Our target is a bacterial AMMECR1 domain-containing protein.

Here is its sequence: MKNLLTLARNSILEEFTQGYNLNLNEFREAFKEEKSVFITLYKNKELRGCIGQLQATKPLYLNVYEMAKKAAFEDQRFYPITKDEMEEITIEISILSPLTTIETLNNIIIGKHGVMLRYKNQTAVFLPEVAYEQRWSIDQLKKALLAKAGIKKDIIENDIHYHVFTSKKITEKNLL

And here is the starting minibinder: MDERYRRFLNTYQKTPPAFASVEESEFNPGSLADVLEAYAGQLDLYSEEELKEIYGPEGYEAFLEHIRRLAERYEEEQRQ

Structure prediction before any mutation:
Amino acid sequence: MKNLLTLARNSILEEFTQGYNLNLNEFREAFKEEKSVFITLYKNKELRGCIGQLQATKPLYLNVYEMAKKAAFEDQRFYPITKDEMEEITIEISILSPLTTIETLNNIIIGKHGVMLRYKNQTAVFLPEVAYEQRWSIDQLKKALLAKAGIKKDIIENDIHYHVFTSKKITEKNLL
Amino acid sequence: MDERYRRFLNTYQKTPPAFASVEESEFNPGSLADVLEAYAGQLDLYSEEELKEIYGPEGYEAFLEHIRRLAERYEEEQRQ
């Protein structure tokens, strides 16, 4: 089966193989829907990179292909992944629904909804699992979003804009 | 490896700090300097007690350790 996890891994491996181009046609029909993704890389159960997009501008398979490379090589919090590291890397894909603007956080479901907060030119996002794993209330989630966005406590509430989404998460399993 | 640090990375820092311009709709942290300034901003805007409410006492210590490691990496880049 040609799944998105195999595509993500081969996209990264392609960069270590001179002159090789991955055949993307195998994935086009199955994954042509325009959906955004975040690609997360773990090395020995520790975050090694995570890059994605919140808005889908390309088919799902292309986003997976491109974001896998960005997570591996262009996440400035981490050194670019080396070829030898790949044997220790586990890939996770979060496939996002379209963003929906909401007025307040009162009706979100912790663990189901991811939230993006935007205030003027500042933004922050948490994927759905974050608030659930932390056992946050909605108020705690809001405080954490403001802190992550670097927003001062004296804000104008009407200038806060919220977007919500859901995600489907798939993770590489042990092979063999 | 410190389990508190690993848990902090895997949850709070999964997505990078947001510096994406509205125009690009991408979620990239920018440069390492931009990431460090985002973290320093939290330390300037919020007290230790406020950050401990957000991250928990163990998460706060992990946050400080994360900043320290990134700062070391930044200094290494400047020496080249």
């Amino acid at each position: 089966m040609k799944n998105l996890l195999t595509l993500a891994r081969n996209s990264i491996l392609e960069e270590f193989t001179q002159g090789y181009n991955l055949n993307l046609n195998e994935f086009r029909e199955a994954f042509k829907e325009e959906k955004s993704v975040f690609i997360t890389l773990y090395k020995n159960k520790e975050l090694r990179g995570c890059i994605g997009q919140l808005q889908a501008t390309k088919p799902l398979y292309l986003n997976v292909y491109e974001m896998a490379k960005k997570a591996a090589f262009e996440d400035q919090r981490f050194y670019p992944i080396t070829k030898d590291e790949m044997e220790e890397i586990t890939i996770e894909i979060s496939i996002l629904s379209p963003l929906t603007t909401i007025e307040t956080l009162n009706n979100i479901i912790i663990g189901k909804h991811g939230v993006m907060l935007r205030y003027k030119n500042q933004t922050a996002v948490f994927l759905p699992e974050v608030a659930y794993e932390q056992r946050w209330s909605i108020d705690q989630l809001k405080k954490a979003l403001l802190a992550k966005a670097g927003i001062k406590k004296d804000i104008i509430e009407n200038d806060i804009h919220y977007h919500v989404f859901t995600s489907k998460k798939i993770t590489e399993k042990n092979l063999l | 490896m410190d389990e508190r640090y690993r848990r902090f990375l895997n949850t709070y820092q999964k997505t990078p700090p947001a510096f994406a311009s509205v125009e690009e709709s991408e979620f990239n942290p920018g440069s390492l300097a931009d990431v460090l300034e985002a973290y320093a901003g939290q330390l300037d805007l919020y007290s230790e007690e406020e950050l401990k409410e957000i991250y928990g006492p163990e998460g706060y210590e992990a946050f400080l350790e994360h900043i320290r490691r990134l700062a070391e990496r930044y200094e290494e880049e400047q020496r080249q």

Every structure and outcome we discuss is a computer prediction, and none has been measured.

Our first trial makes E24L and N28F, at binder loop positions with no lasting target contact. Adding them is predicted to make binding much weaker than in the parent sequence, our best design so far. The variant has no reliable docked position, so we have no contacts to explain why.

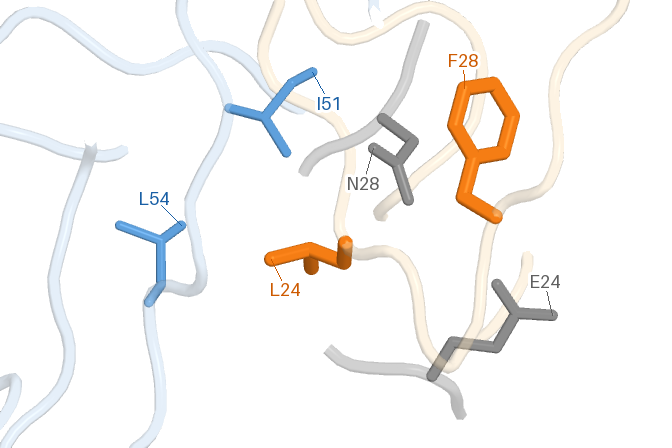
E24L and N28F overlaid on the parent's pose near target Ile51 and Leu54, with old side chains gray, new ones orange and target residues blue. Dashes in these pictures mark polar contacts in a single prediction; the description keeps to bonds found in a majority of the models.

Next come P16D and R73F. Binder Pro16 rests on target Arg77, while Arg73 hydrogen-bonds to that residue's backbone and lies against Phe78 and Tyr79. Predicted binding afterward is reduced. Asp16 only grazes the target, and Phe73 keeps the packing but cannot make the hydrogen bond. Either loss could matter.

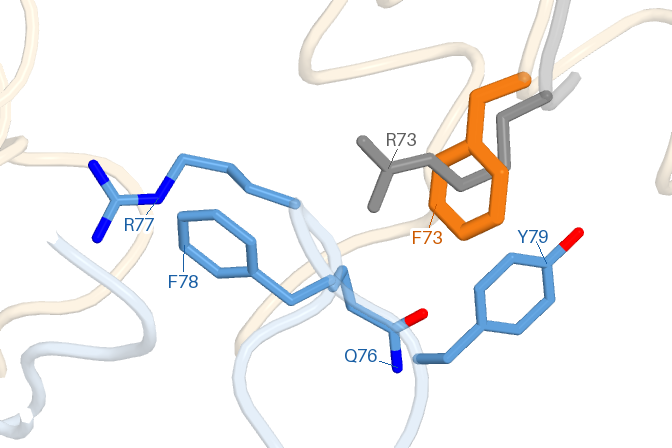
R73F beside target Gln76, Arg77, Phe78 and Tyr79.

Now take Y12N and A18M. Binder Tyr12 hydrogen-bonds to target Gln134 and Lys148 and leans on Trp136, while Ala18 touches Thr123. The variant is expected to bind far more loosely than the parent. No dependable pose emerges. Losing the aromatic ring or crowding the alanine's site might be responsible.

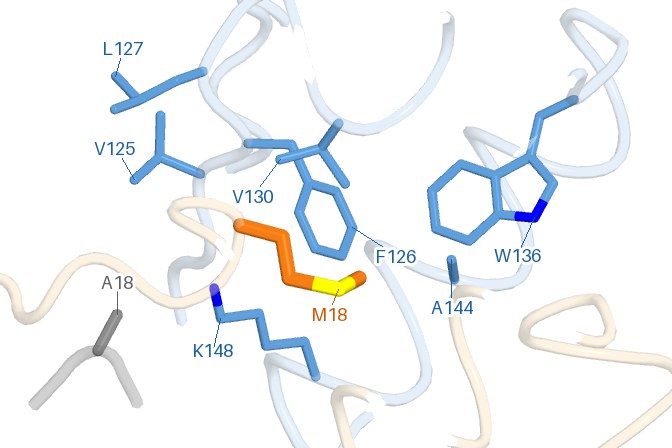
A18M overlaid on the parent's pose, near target Val125, Phe126, Leu127 and Lys148.

Q13L changes a binder residue whose backbone hydrogen-bonds to target Arg77. Here's the takeaway: predicted binding improves. Leu13 keeps that bond and adds no contact, so the interface doesn't explain the gain, though leucine may steady the first helix. We carry Q13L forward.

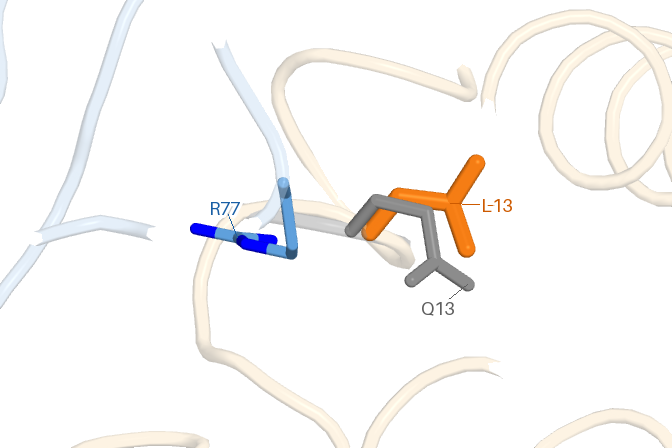
Q13L beside target Arg77.

Then we try L32W and E50Y. Binder Leu32 sits against target Gln76, and Glu50 brushes Lys152. The predicted consequence is that binding worsens sharply. The variant cannot be placed with confidence. Two bulky rings may be hard to accommodate, but we cannot separate their effects.

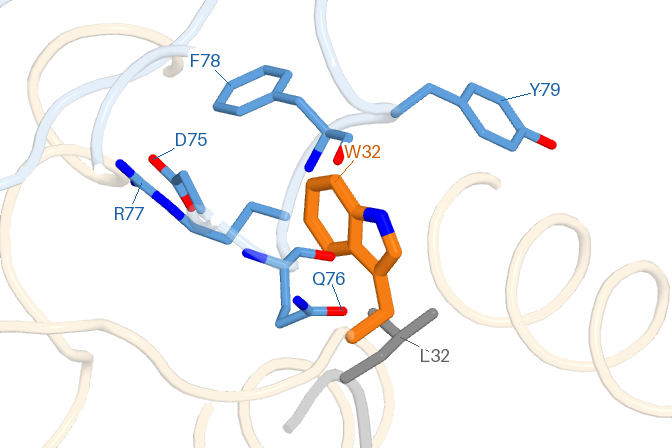
L32W overlaid on the parent's pose, beside target residues Asp75 through Tyr79.

Consider E26L with L32Q. Binder Glu26 forms a salt bridge with target Lys70, and Leu32, again, meets Gln76. Against the parent sequence, the predicted advantage goes to the parent. Leu26 lies against target Gln53, Met67 and Lys70, while Gln32 hardly reaches Gln76. The new packing perhaps fails to repay the lost charge pair and the looser contact.

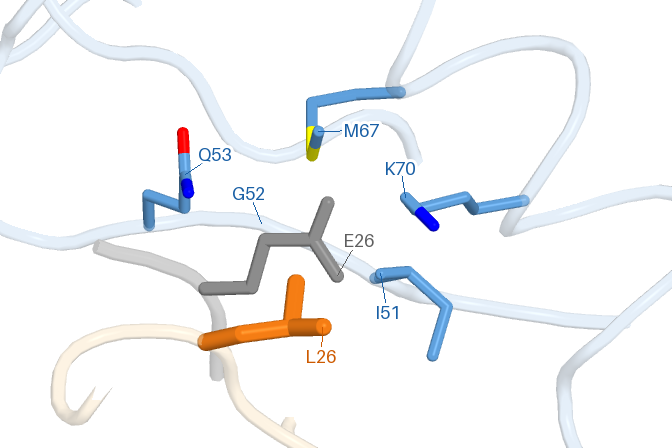
E26L near target Gln53, Met67 and Lys70.

The next trial combines K14D and E53Q. Binder Lys14 makes salt bridges with target Glu92 and Glu129 and a hydrogen bond to Tyr42, whereas Glu53 just grazes Lys143. These mutations are expected to weaken binding greatly. Asp14 loses those bonds and puts a negative charge near Glu129, while Gln53 stays peripheral. The charge reversal is the likelier cause, though it isn't tested alone.

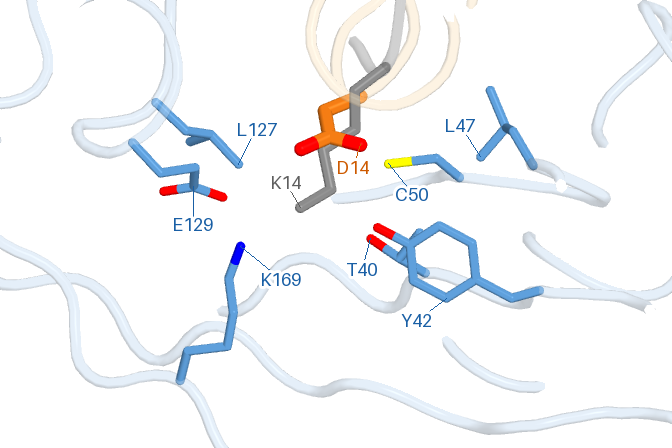
K14D among target Thr40, Tyr42, Leu127, Glu129 and Lys169.

We turn to P17G and E26K. Binder Pro17 has no stable target contact, and Glu26 pairs with target Lys70. Modelled binding is greatly reduced. Gly17 skims target Lys148, and Lys26 skims Gln53, with the salt bridge gone. Binder Phe27 also loses its contact with target Phe38. A floppier loop and a mismatched charge could both contribute.

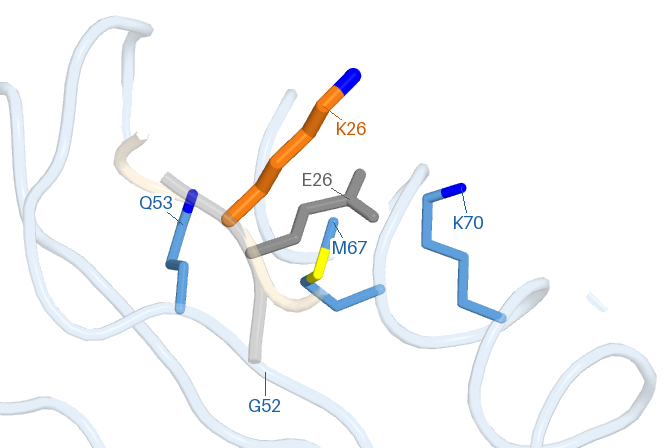
E26K near target Gly52, Gln53, Met67 and Lys70.

Now E24L and N28F return, on a parent carrying Leu13. Binder Glu24 has no lasting contact, and Asn28 brushes target Ile51 and Glu74. This variant is predicted to bind more tightly than the parent. Leu24 makes backbone hydrogen bonds with target Leu54 and Gln55 and nestles against them and Met116, while Phe28 meets Ile51. Covering these largely hydrophobic surfaces plausibly helps, and we keep both mutations. Notice that the same pair fares badly with Gln13, so the background appears to matter.

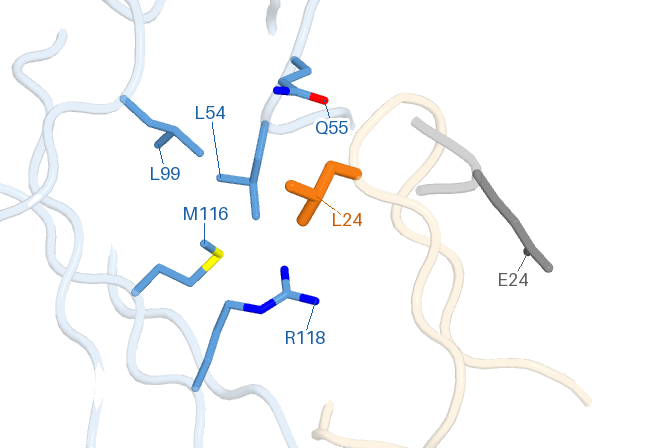
E24L near target Leu54, Gln55 and Met116, with the earlier binder overlaid on the new pose.

Next are T11L and S31D. Binder Thr11 touches target Val130 and Glu133 and hydrogen-bonds to Gln134, while Ser31 grazes Gln76. The takeaway from the prediction is that binding deteriorates badly. Leu11 retains only the Glu133 contact, and Asp31 remains marginal. The lost hydrogen bond or the added charge could be at fault.

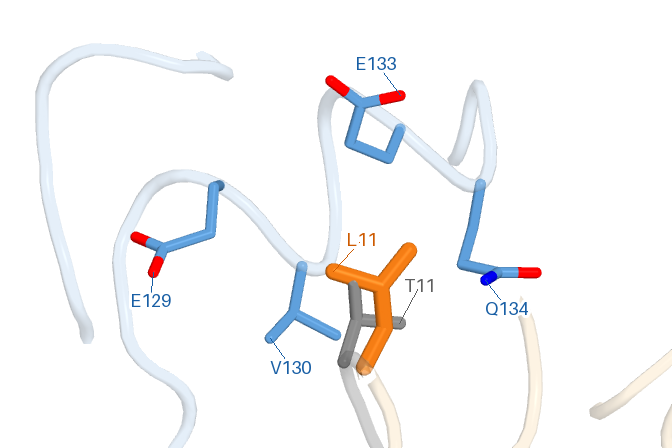
T11L beside target Glu129, Val130, Glu133 and Gln134.

Now pair T11L with H66L. Binder Thr11 starts with the same contacts, and His66, in the fourth helix, has no steady ones. The computed consequence is that binding improves. Here Leu11 spreads across target Glu129, Val130, Glu133 and Gln134, while Leu66 stays off the interface, perhaps supporting the fold. So Thr11's hydrogen bond seems dispensable, and Leu11's fit appears to depend on the accompanying mutation. Both changes join the parent sequence, though neither gets sole credit.

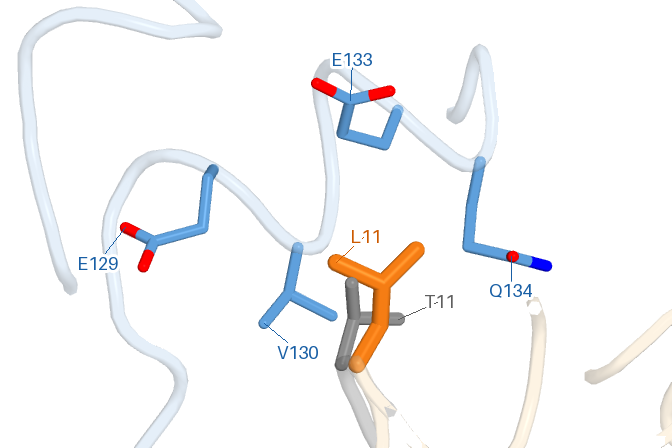
T11L, in the variant with H66L, beside target Glu129, Val130, Glu133 and Gln134.

L45Y alters a binder residue that rests on target Gly150 and bonds through its backbone to Lys152. Set against the parent, predicted binding is about a tie. Tyr45 lies against both residues without that hydrogen bond, apparently an even trade. We stay with leucine.

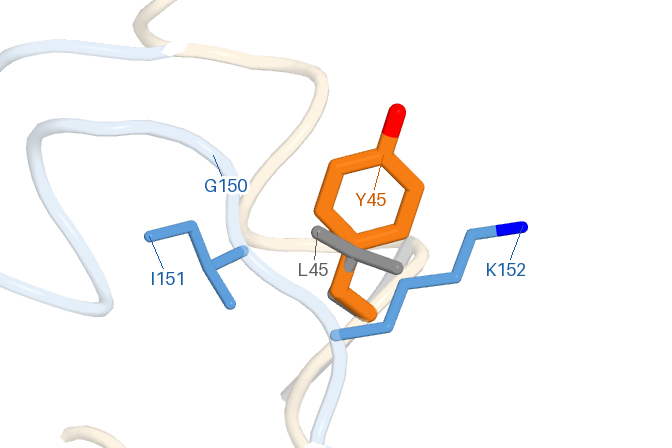
L45Y beside target Gly150, Ile151 and Lys152.

Take N10H with F19Q. Binder Asn10 touches target Tyr42 and Glu46 and hydrogen-bonds to the backbones of Lys45 and Leu47, while Phe19 skims Asn121 through Thr123. Adding these is expected to make binding far weaker. His10 loses the Lys45 bond, and Gln19 remains marginal. Asparagine's compact amide may fit this backbone better than a ring does, although Gln19 could share the blame.

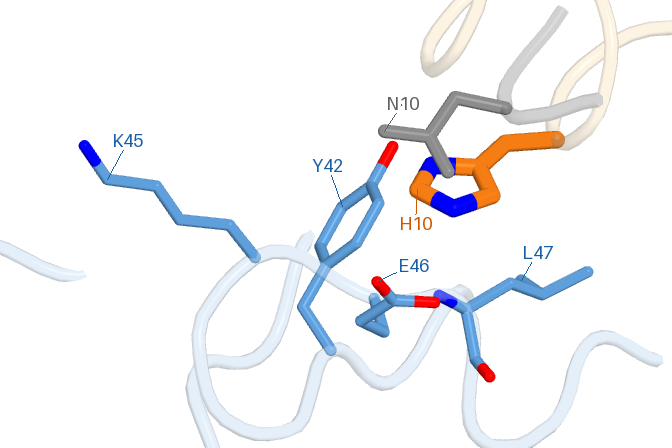
N10H among target Tyr42, Lys45, Glu46 and Leu47.

With L13E, we replace a binder leucine that by now sits against target Leu47 and Arg77 and keeps its backbone bond to Arg77. Binding after this mutation is predicted to fall steeply. No trustworthy pose remains. Despite the nearby arginine, a charge may be costly in a partly hydrophobic spot, which fits the ordering of leucine, then glutamine, then glutamate.

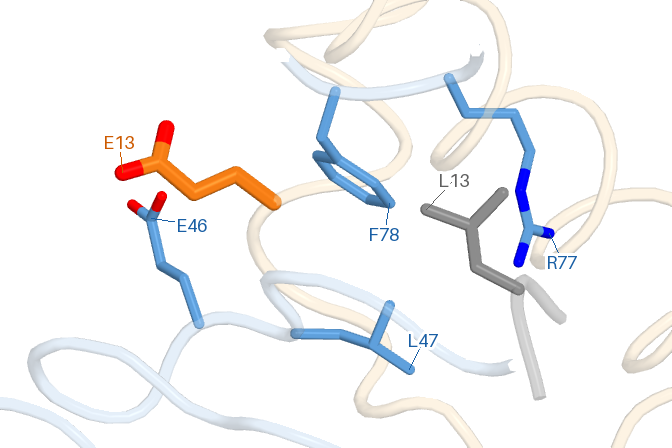
L13E overlaid on the parent's pose, near target Glu46, Leu47, Arg77 and Phe78.

Then come K14Q and R73Y. Binder Lys14 pairs with target Glu92 and Glu129, and Arg73 hydrogen-bonds to the backbone of Gln76 through Phe78. The variant's modelled binding is looser than the parent's. Gln14 bonds to target Thr40 but forms no salt bridges. Tyr73 keeps the aromatic packing, with its backbone partner now Tyr79. These substitutes probably fall short of the charged residues' networks.

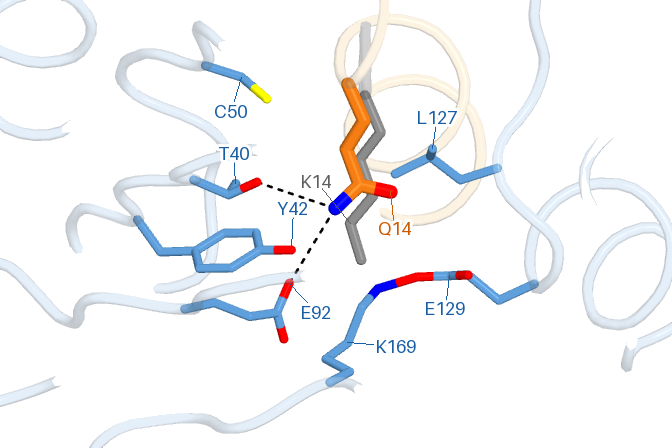
K14Q among target Thr40, Tyr42, Glu92, Leu127 and Glu129.

Consider R6M and F19W. Binder Arg6 lies along target Lys45 and Glu46, and Phe19 only brushes the target. Our takeaway is that predicted binding holds roughly steady. Met6 makes the same contacts, suggesting that a long side chain matters more here than charge, and Trp19 makes no lasting ones. We keep the parent.

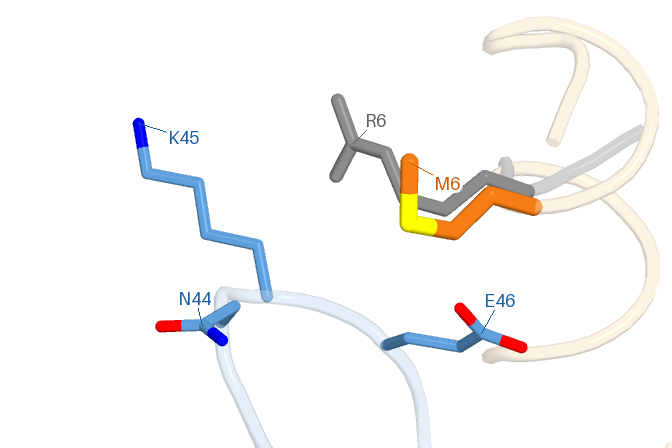
R6M beside target Asn44, Lys45 and Glu46.

F19T changes just that binder phenylalanine, which grazes target Asn121 through Thr123. The modelled result is that binding holds about level, so the parent stays. Thr19 has no steady target contact. With both large and small replacements tolerated, we have more reason to suspect His10 in the earlier N10H and F19Q pair.

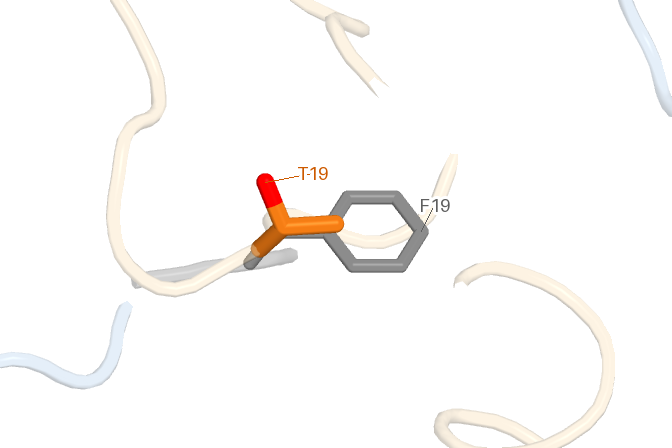
F19T, with no target residue close enough to be drawn.

Our best design therefore carries T11L, Q13L, E24L, N28F and H66L. It has a confidently modelled interface and is predicted to bind far better than the start.

Here is its sequence: MDERYRRFLNLYLKTPPAFASVELSEFFPGSLADVLEAYAGQLDLYSEEELKEIYGPEGYEAFLELIRRLAERYEEEQRQ

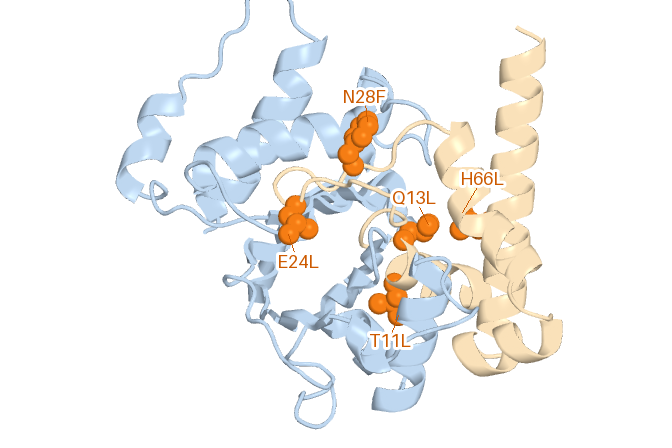
The final complex, with the target pale blue, the binder pale orange and the changed side chains as orange spheres.

So what does this target want? The predictions favor a binder that combines hydrophobic packing with well-placed polar anchors. They favor leucine at binder position 13, against target Leu47 and Arg77. Alongside their partner mutations, they also favor leucine at 11, by target Val130, and at 24, by Leu54 and Met116. Binder Tyr12 and Phe27 supply aromatic packing on target Phe126 and Phe38 respectively, and Thr15 bonds to Val125 and Lys148.

For anchors, the predictions favor binder Lys14 facing target Glu92 and Glu129, Asn10 at the backbone of Lys45 and Leu47, and Arg73 along the backbone around Arg77. They also lean toward keeping binder Glu26. All four are changed only in pairs, so their individual worth is inferred.

Binder positions 6, 19 and 45 appear to leave some freedom. The predictions argue against acids at 13 or 14 and, more tentatively, against rings at 10 or 73, shrinking Tyr12, or replacing Leu32 or the loop prolines. And they favor retesting a mutation when its surroundings change, because the same substitution can lose in one sequence and win in another.